# Shaping a nanobody against a UPF0102 protein

A histidine on a helix, able both to hydrogen-bond and to lend its ring to nonpolar contacts, marks the site where this nanobody meets its target, the Burkholderiaceae UPF0102 protein CAGGBEG34_180034. All structures and binding effects described here are computed predictions rather than measurements.

Target sequence: MMICNTHVKGASFETRALHYLQARALKCVARNVRFRCGEIDLVMRDASSVLVFVEVRARAGSHYGGALASIDQAKRARIQRAAHAYLSGWRGPLPACRFDTVTFDGAQVVWLRNAFSADTV

Starting nanobody: QLQLVESGGGLVQAGGSMRLSCAASGFTSTNIMGWHRQAPGKQRELVAKIYLSSTSYDDSVKGRFTISRDNTKNTVYLQMNSLKVEDTAVYYCAALPFSGGSGDVYWGQGTQVTVSS

Predicted structure:
Amino acid sequence: MMICNTHVKGASFETRALHYLQARALKCVARNVRFRCGEIDLVMRDASSVLVFVEVRARAGSHYGGALASIDQAKRARIQRAAHAYLSGWRGPLPACRFDTVTFDGAQVVWLRNAFSADTV
Amino acid sequence: QLQLVESGGGLVQAGGSMRLSCAASGFTSTNIMGWHRQAPGKQRELVAKIYLSSTSYDDSVKGRFTISRDNTKNTVYLQMNSLKVEDTAVYYCAALPFSGGSGDVYWGQGTQVTVSS
């Protein structure tokens, strides 16, 4: 299990995303959750106790749609499988969940809530 | 359309058995499905859950209850053996579909299980 508070020097995109979301009232539950079927960059909980699975992205360059470009279907499926694996070990009532992305595009940060708007599995 | 419909509840004597069914329209084996229960004056609690072939149970029911899934009938079952008065509750089928980018918990309307001494 990964530590929610990392001491990585410099502004890693994951650490920057964590701080960005914490400043917006989300609480860290876990980081770098890995399973054989996939991985989750950040697991957060919002003020309504919704469990938020976060994919952190950094853009190498611009393309059509820019920060709005969707994550490819294979990547979405891996993240969803990792979320299911995470939740299979969850103690207590099944929590409401969502999938968000935090994308770094130059100086811009784009937080896209409910980024997996359709079933990708 | 996503829908969960429970059936199979009723009155049973302590020590008896009962099987609950949940018809799960629009859900697949890749969704987490589970049974929760709520006794009068208590909070809803997880009883059992299933994801693919993986199952888990609350400690209070382990060894007595079995969750299973029939993918050909799109139905999730809860076999309840050695029932106790403490198992009396409304039992709810629940699912996490992740469809639409949201992981809202979908709930059935519930089925009453009453265990008499």
């Amino acid at each position: 299990m990964m530590i929610c508070n990392t001491h990585v020097k410099g502004a890693s995109f994951e650490t920057r995303a964590l701080h960005y979301l914490q400043a917006r009232a989300l609480k860290c539950v876990a980081r770098n959750v890995r399973f054989r079927c996939g991985e989750i960059d950040l697991v957060m909980r919002d003020a309504s106790s919704v469990l938020v699975f976060v994919e952190v992205r950094a853009r190498a360059g611009s393309h059509y749609g820019g920060a709005l470009a969707s994550i490819d279907q294979a990547k979405r499926a891996r993240i969803q499988r990792a979320a299911h694996a995470y939740l299979s070990g969850w103690r207590g009532p099944l929590p409401a969940c969502r999938f968000d992305t935090v994308t770094f595009d130059g100086a811009q940060v784009v937080w896209l809530r409910n980024a997996f708007s359709a079933d990708t599995v | 359309q996503l829908q969960l419909v429970e059936s199979g509840g009723g009155l049973v004597q302590a020590g008896g058995s009962m099987r609950l069914s949940c018809a799960a329209s629009g859900f697949t084996s890749t969704n987490i499905m589970g049974w929760h229960r709520q006794a009068p004056g208590k909070q809803r609690e997880l009883v059992a859950k299933i994801y693919l072939s993986s199952t888990s149970y609350d400690d209070s029911v382990k060894g007595r209850f079995t969750i299973s899934r029939d993918n050909t009938k799109n139905t999730v079952y809860l076999q309840m053996n050695s029932l106790k008065v403490e198992d009396t509750a409304v039992y709810y089928c629940a699912a996490l579909p992740f469809s639409g980018g949201s992981g809202d918990v979908y709930w059935g309307q519930g089925t009453q299980v009453t265990v008499s001494s």

Numbering runs sequentially along each chain, without an antibody scheme. Every change is made in the binder, on the best design so far, called the working design.

## 1. Position 51

What follows from changing tyrosine 51 to leucine in CDR2?

Result: Predicted affinity falls. Tyr51 lies against target His84 and hydrogen-bonds to it, a bond leucine's side chain cannot make. The mutant has no reliable placement, so its contacts are unknown.

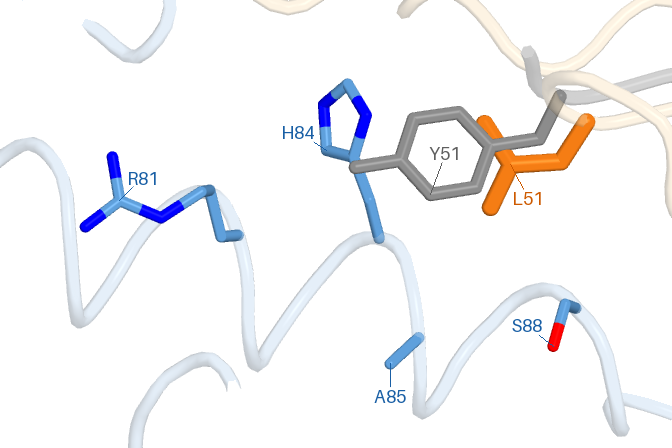
Tyrosine 51 (gray) to leucine (orange), with target Arg81, His84, Ala85 and Ser88 in blue. Throughout, dashed lines are the polar contacts of just the one model drawn; some don't hold up in repeat predictions, and the text doesn't count them.

## 2. Position 30

How does threonine 30 to lysine, in CDR1, fare?

Result: Predicted affinity holds about level, and threonine stays. Thr30 bonds through its backbone to target His84, whereas Lys30 only grazes that residue, and its charge finds no evident partner.

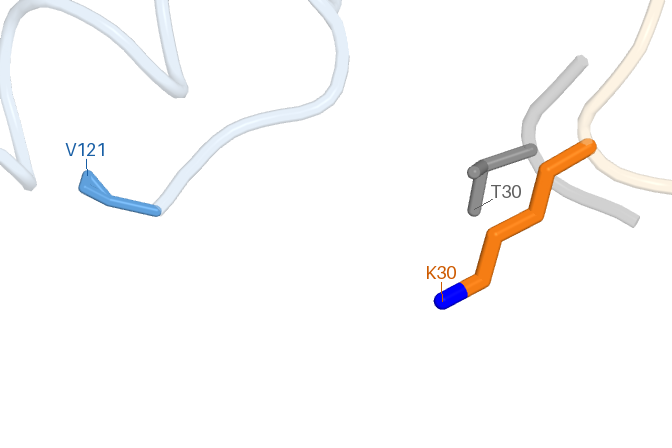
Threonine 30 to lysine, with target Val121.

## 3. Position 30

What about threonine 30 to asparagine?

Result: The predicted effect is positive, and this mutant becomes the working design. The backbone bond to target His84 fades to a light touch, while binder Leu96 gains contact with target Cys97. The benefit may be indirect, since asparagine's own contacts do not explain it.

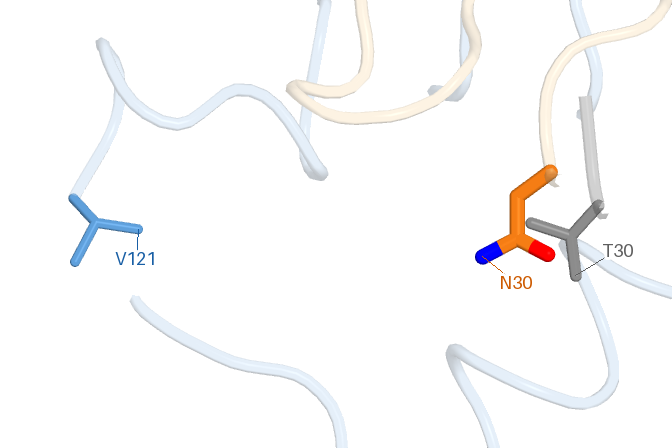
Threonine 30 to asparagine, with target Val121.

## 4. Positions 32 and 103

What comes of pairing isoleucine 32 to leucine in CDR1 with glycine 103 to tyrosine in CDR3?

Result: The predicted effect is neutral, and neither is kept. Leu32 retains target His84, Leu87 and Leu94 and adds Ser88. Tyr103 preserves the backbone bond to target Cys97 and lies against Cys97, Arg98, Phe99 and Asn114.

Elsewhere, binder Tyr51 gains target Ala85 but loses its bond to His84, which now bonds to the backbone of binder Leu96. Binder Phe98 and Val105 lose target Leu87 and Pro95, respectively. Gains and losses may cancel.

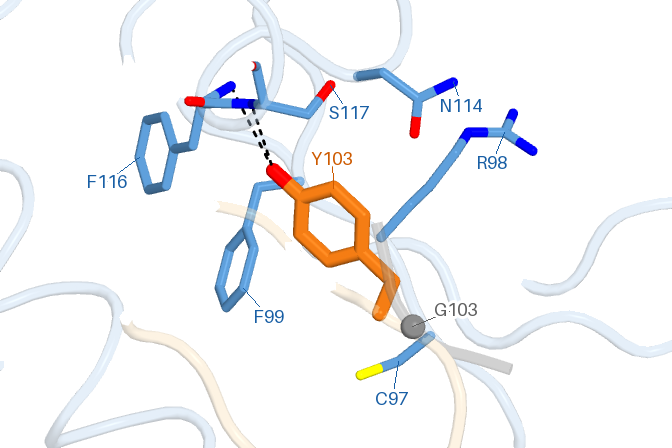
Glycine 103 to tyrosine, with target Cys97, Arg98, Phe99 and Asn114.

## 5. Position 98

What does phenylalanine 98 to threonine do in CDR3?

Result: Predicted affinity falls sharply. The ring nestles between the target's helix (Ala83, His84, Leu87) and strand (Cys97, Phe99). Threonine is probably too small and polar for this largely hydrophobic pocket, and no dependable binding mode emerges.

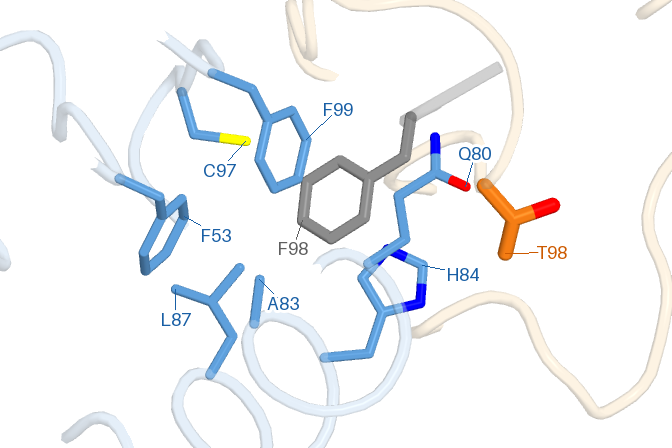
Phenylalanine 98 to threonine, with target Ala83, His84, Leu87, Cys97 and Phe99.

## 6. Positions 104 and 105

How does CDR3 take aspartate 104 to phenylalanine together with valine 105 to phenylalanine?

Result: The predicted effect is strongly negative. Asp104 has no lasting target contact, while Val105 rests on target Leu94 and Pro95. The mutant cannot be placed with confidence. Crowding by the rings is plausible, but this pair alone cannot show which change is responsible.

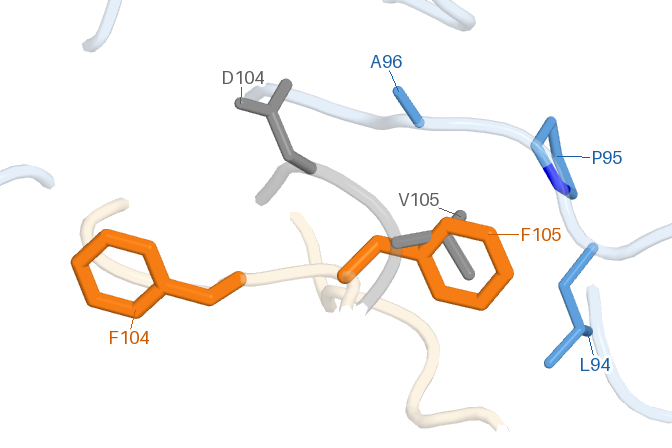
Aspartate 104 and valine 105 to phenylalanine, laid onto the earlier pose, with target Leu94, Pro95 and Ala96.

## 7. Position 105

And valine 105 to lysine?

Result: Predicted affinity falls steeply. Valine's compact, nonpolar side chain suits target Leu94 and Pro95, where lysine's charge would probably be costly to bury. The mutant's position on the target is uncertain.

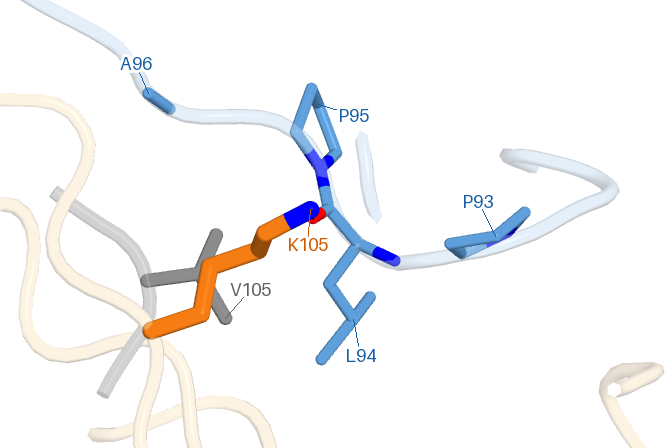
Valine 105 to lysine, with target Pro93, Leu94, Pro95 and Ala96.

## 8. Positions 51 and 98

What happens with tyrosine 51 to serine plus phenylalanine 98 to isoleucine?

Result: Predicted affinity rises, and both changes enter the working design. Ser51 touches and hydrogen-bonds to target Ser88 instead of His84. Ile98 keeps target His84, Leu87 and Phe99, trading Ala83 and Cys97 for contact and a backbone bond with Gln80.

Binder Lys49 also gains a bond to the backbone of target Leu87 and contact with Leu94, and binder Leu52 meets target His84. Isoleucine, unlike threonine, presumably keeps the pocket's filling hydrophobic, but neither change can be credited alone.

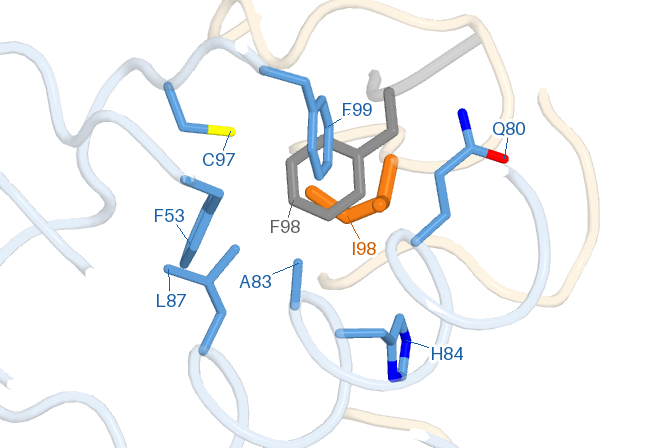
Phenylalanine 98 to isoleucine, with target Gln80, His84, Leu87 and Phe99.

## 9. Positions 49 and 99

What is the effect of lysine 49 to alanine in CDR2 with serine 99 to leucine in CDR3?

Result: Predicted affinity falls far. Lys49 bonds to the target backbone at Leu87, Ser88 and Trp90, whereas Ser99 merely brushes target Gln80. Losing lysine's bonds seems the likelier cause, though the changes come together and the mutant's arrangement is unresolved.

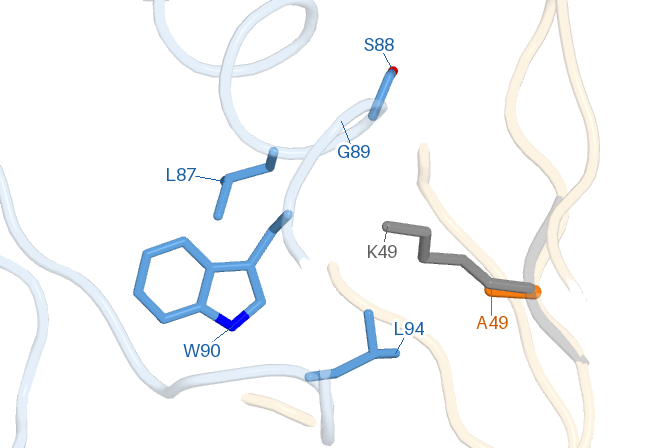
Lysine 49 to alanine, laid onto the earlier pose, with target Leu87, Ser88, Trp90 and Leu94.

## 10. Position 100

How does glycine 100 to leucine fare in CDR3?

Result: Predicted affinity is essentially unchanged, so glycine stays. Gly100 skims target Gln80 and Phe116, and Leu100 only skims Ala118. The added bulk apparently finds no pocket.

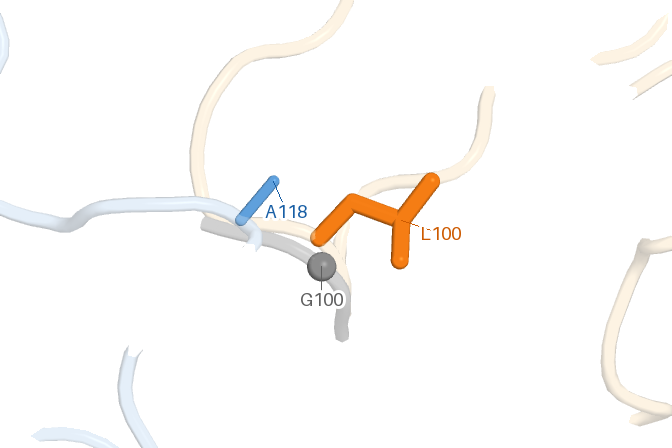
Glycine 100 to leucine, with target Ala118.

## 11. Position 99

What does serine 99 to aspartate bring?

Result: The predicted effect is neutral, and serine remains. A glancing contact with target Gln80 becomes a backbone hydrogen bond, which may do little more than replace a bond to water.

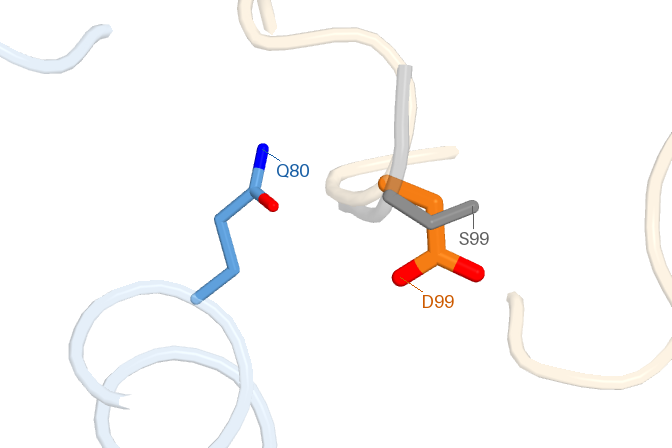
Serine 99 to aspartate, with target Gln80.

## 12. Position 49

What follows from lysine 49 to asparagine?

Result: The predicted effect is negative. Asn49 still touches target Leu94 but bonds to the backbone of Gly92 instead of Leu87, Ser88 and Trp90. Binder His36 stops resting on target Leu94, while binder Ser102 gains Arg98. Asparagine probably lacks the reach and positive charge that suit the carbonyls at the helix's end.

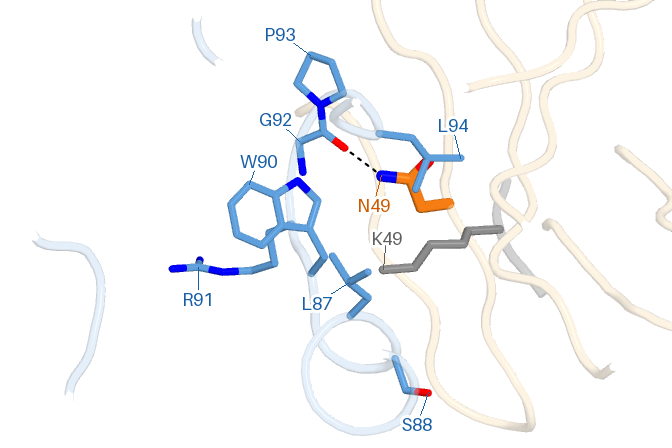
Lysine 49 to asparagine, with target Leu87, Ser88, Trp90, Gly92 and Leu94.

## 13. Position 30

How does asparagine 30 to lysine compare?

Result: Predicted affinity hardly moves, and asparagine is retained. In this setting both residues bond to target His84 through their backbone, which may explain why the swap matters little.

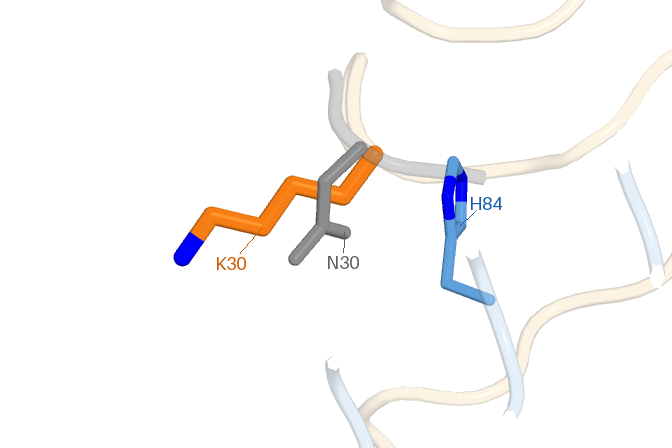
Asparagine 30 to lysine, with target His84.

## 14. Position 97

What does proline 97 to arginine do in CDR3?

Result: Predicted affinity rises greatly, and Arg97 joins the working design. Neither residue holds a lasting target contact, and binder Leu52 loses target His84, so the contacts do not explain the gain. Removing proline's backbone constraint might let CDR3 settle more comfortably.

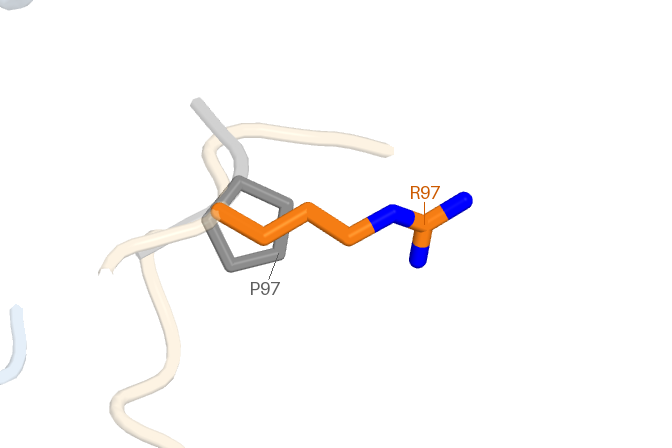
Proline 97 to arginine, with no target residue near enough to draw.

## 15. Positions 34 and 101

What comes of glycine 34 to isoleucine in CDR1 alongside glycine 101 to methionine in CDR3?

Result: The predicted effect is heavily negative. Gly34 lightly touches target Leu94, and Gly101 skirts target Arg98, Phe99, Asn114, Phe116 and Ser117. No trustworthy complex emerges for the mutant. Either position may need glycine's small size or flexibility.

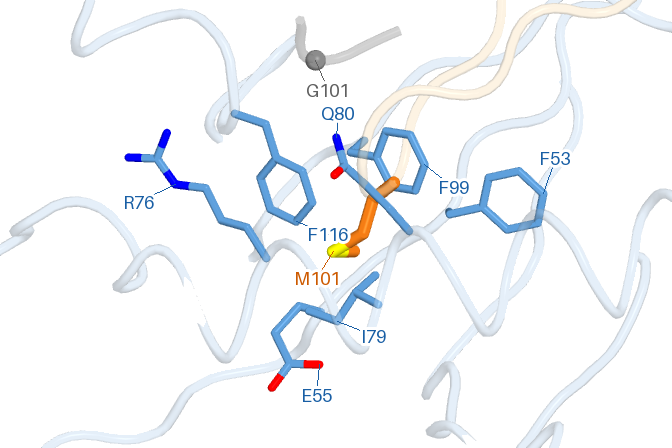
Glycine 101 to methionine, laid onto the earlier pose, with target Phe53, Gln80, Phe99 and Phe116.

## 16. Position 105

How does valine 105 to phenylalanine fare alone?

Result: Predicted affinity falls sharply. The ring probably cannot fit where valine meets target Leu94 and Pro95, though the mutant's placement is unclear. This change could by itself account for the outcome of mutant 6.

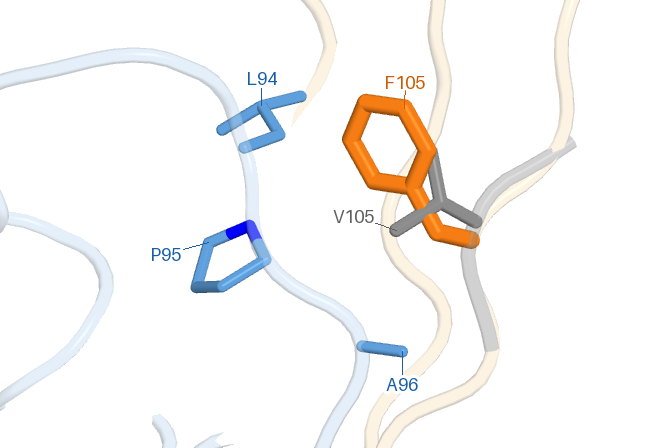
Valine 105 to phenylalanine, laid onto the earlier pose, with target Leu94, Pro95 and Ala96.

## 17. Position 103

What happens with glycine 103 to tryptophan?

Result: The predicted effect is large and negative. Trp103 keeps the backbone bond to target Cys97 and presses against Gln80, Ala83, His84, Leu87 and Phe99. Meanwhile, binder Ile98 loses target Gln80, Ala83 and Leu87. Tryptophan seems to compete for Ile98's pocket, whereas the tyrosine of mutant 4 lies along the strand.

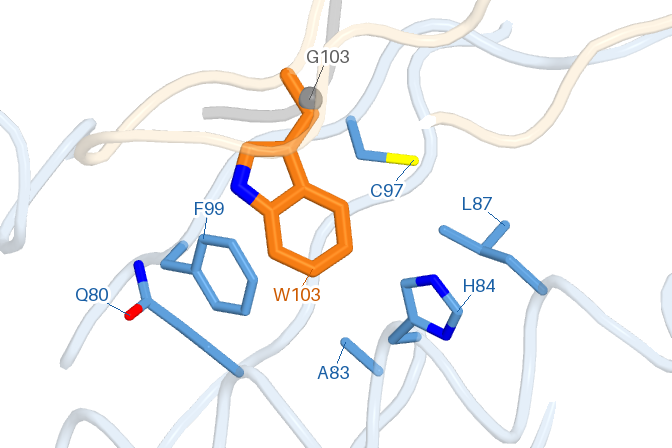
Glycine 103 to tryptophan, with target Gln80, Ala83, His84, Leu87, Cys97 and Phe99.

## What the target wants

The best design overall is mutant 14, with predicted affinity far above the start. It combines threonine 30 to asparagine, tyrosine 51 to serine, proline 97 to arginine and phenylalanine 98 to isoleucine.

Final nanobody: QLQLVESGGGLVQAGGSMRLSCAASGFTSNNIMGWHRQAPGKQRELVAKISLSSTSYDDSVKGRFTISRDNTKNTVYLQMNSLKVEDTAVYYCAALRISGGSGDVYWGQGTQVTVSS

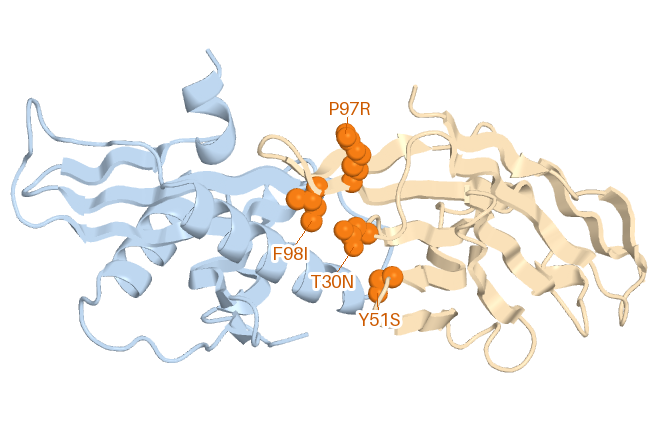
The final complex, with the target pale blue, the binder pale orange and the changed side chains as orange spheres.

The predictions favor a hydrophobic side chain at binder position 98, between the target's helix and strand, best seen as isoleucine paired with Ser51. They also favor Lys49 for the backbone at the helix's end, and compact Val105 against target Leu94 and Pro95. Asn30 and Arg97 are preferred for reasons the contacts leave open. In the modelled complex, binder Ile32 also covers the target's helix, framework His36 and Leu46 meet the following loop, and Gly103 bonds backbone to backbone with target Cys97.

The predictions disfavor shortening Lys49, leucine alone at 51, threonine at 98, lysine or phenylalanine at 105, tryptophan at 103, and enlarging Gly34 and Gly101 together. Added bulk brings no predicted benefit here when its new contacts displace existing ones.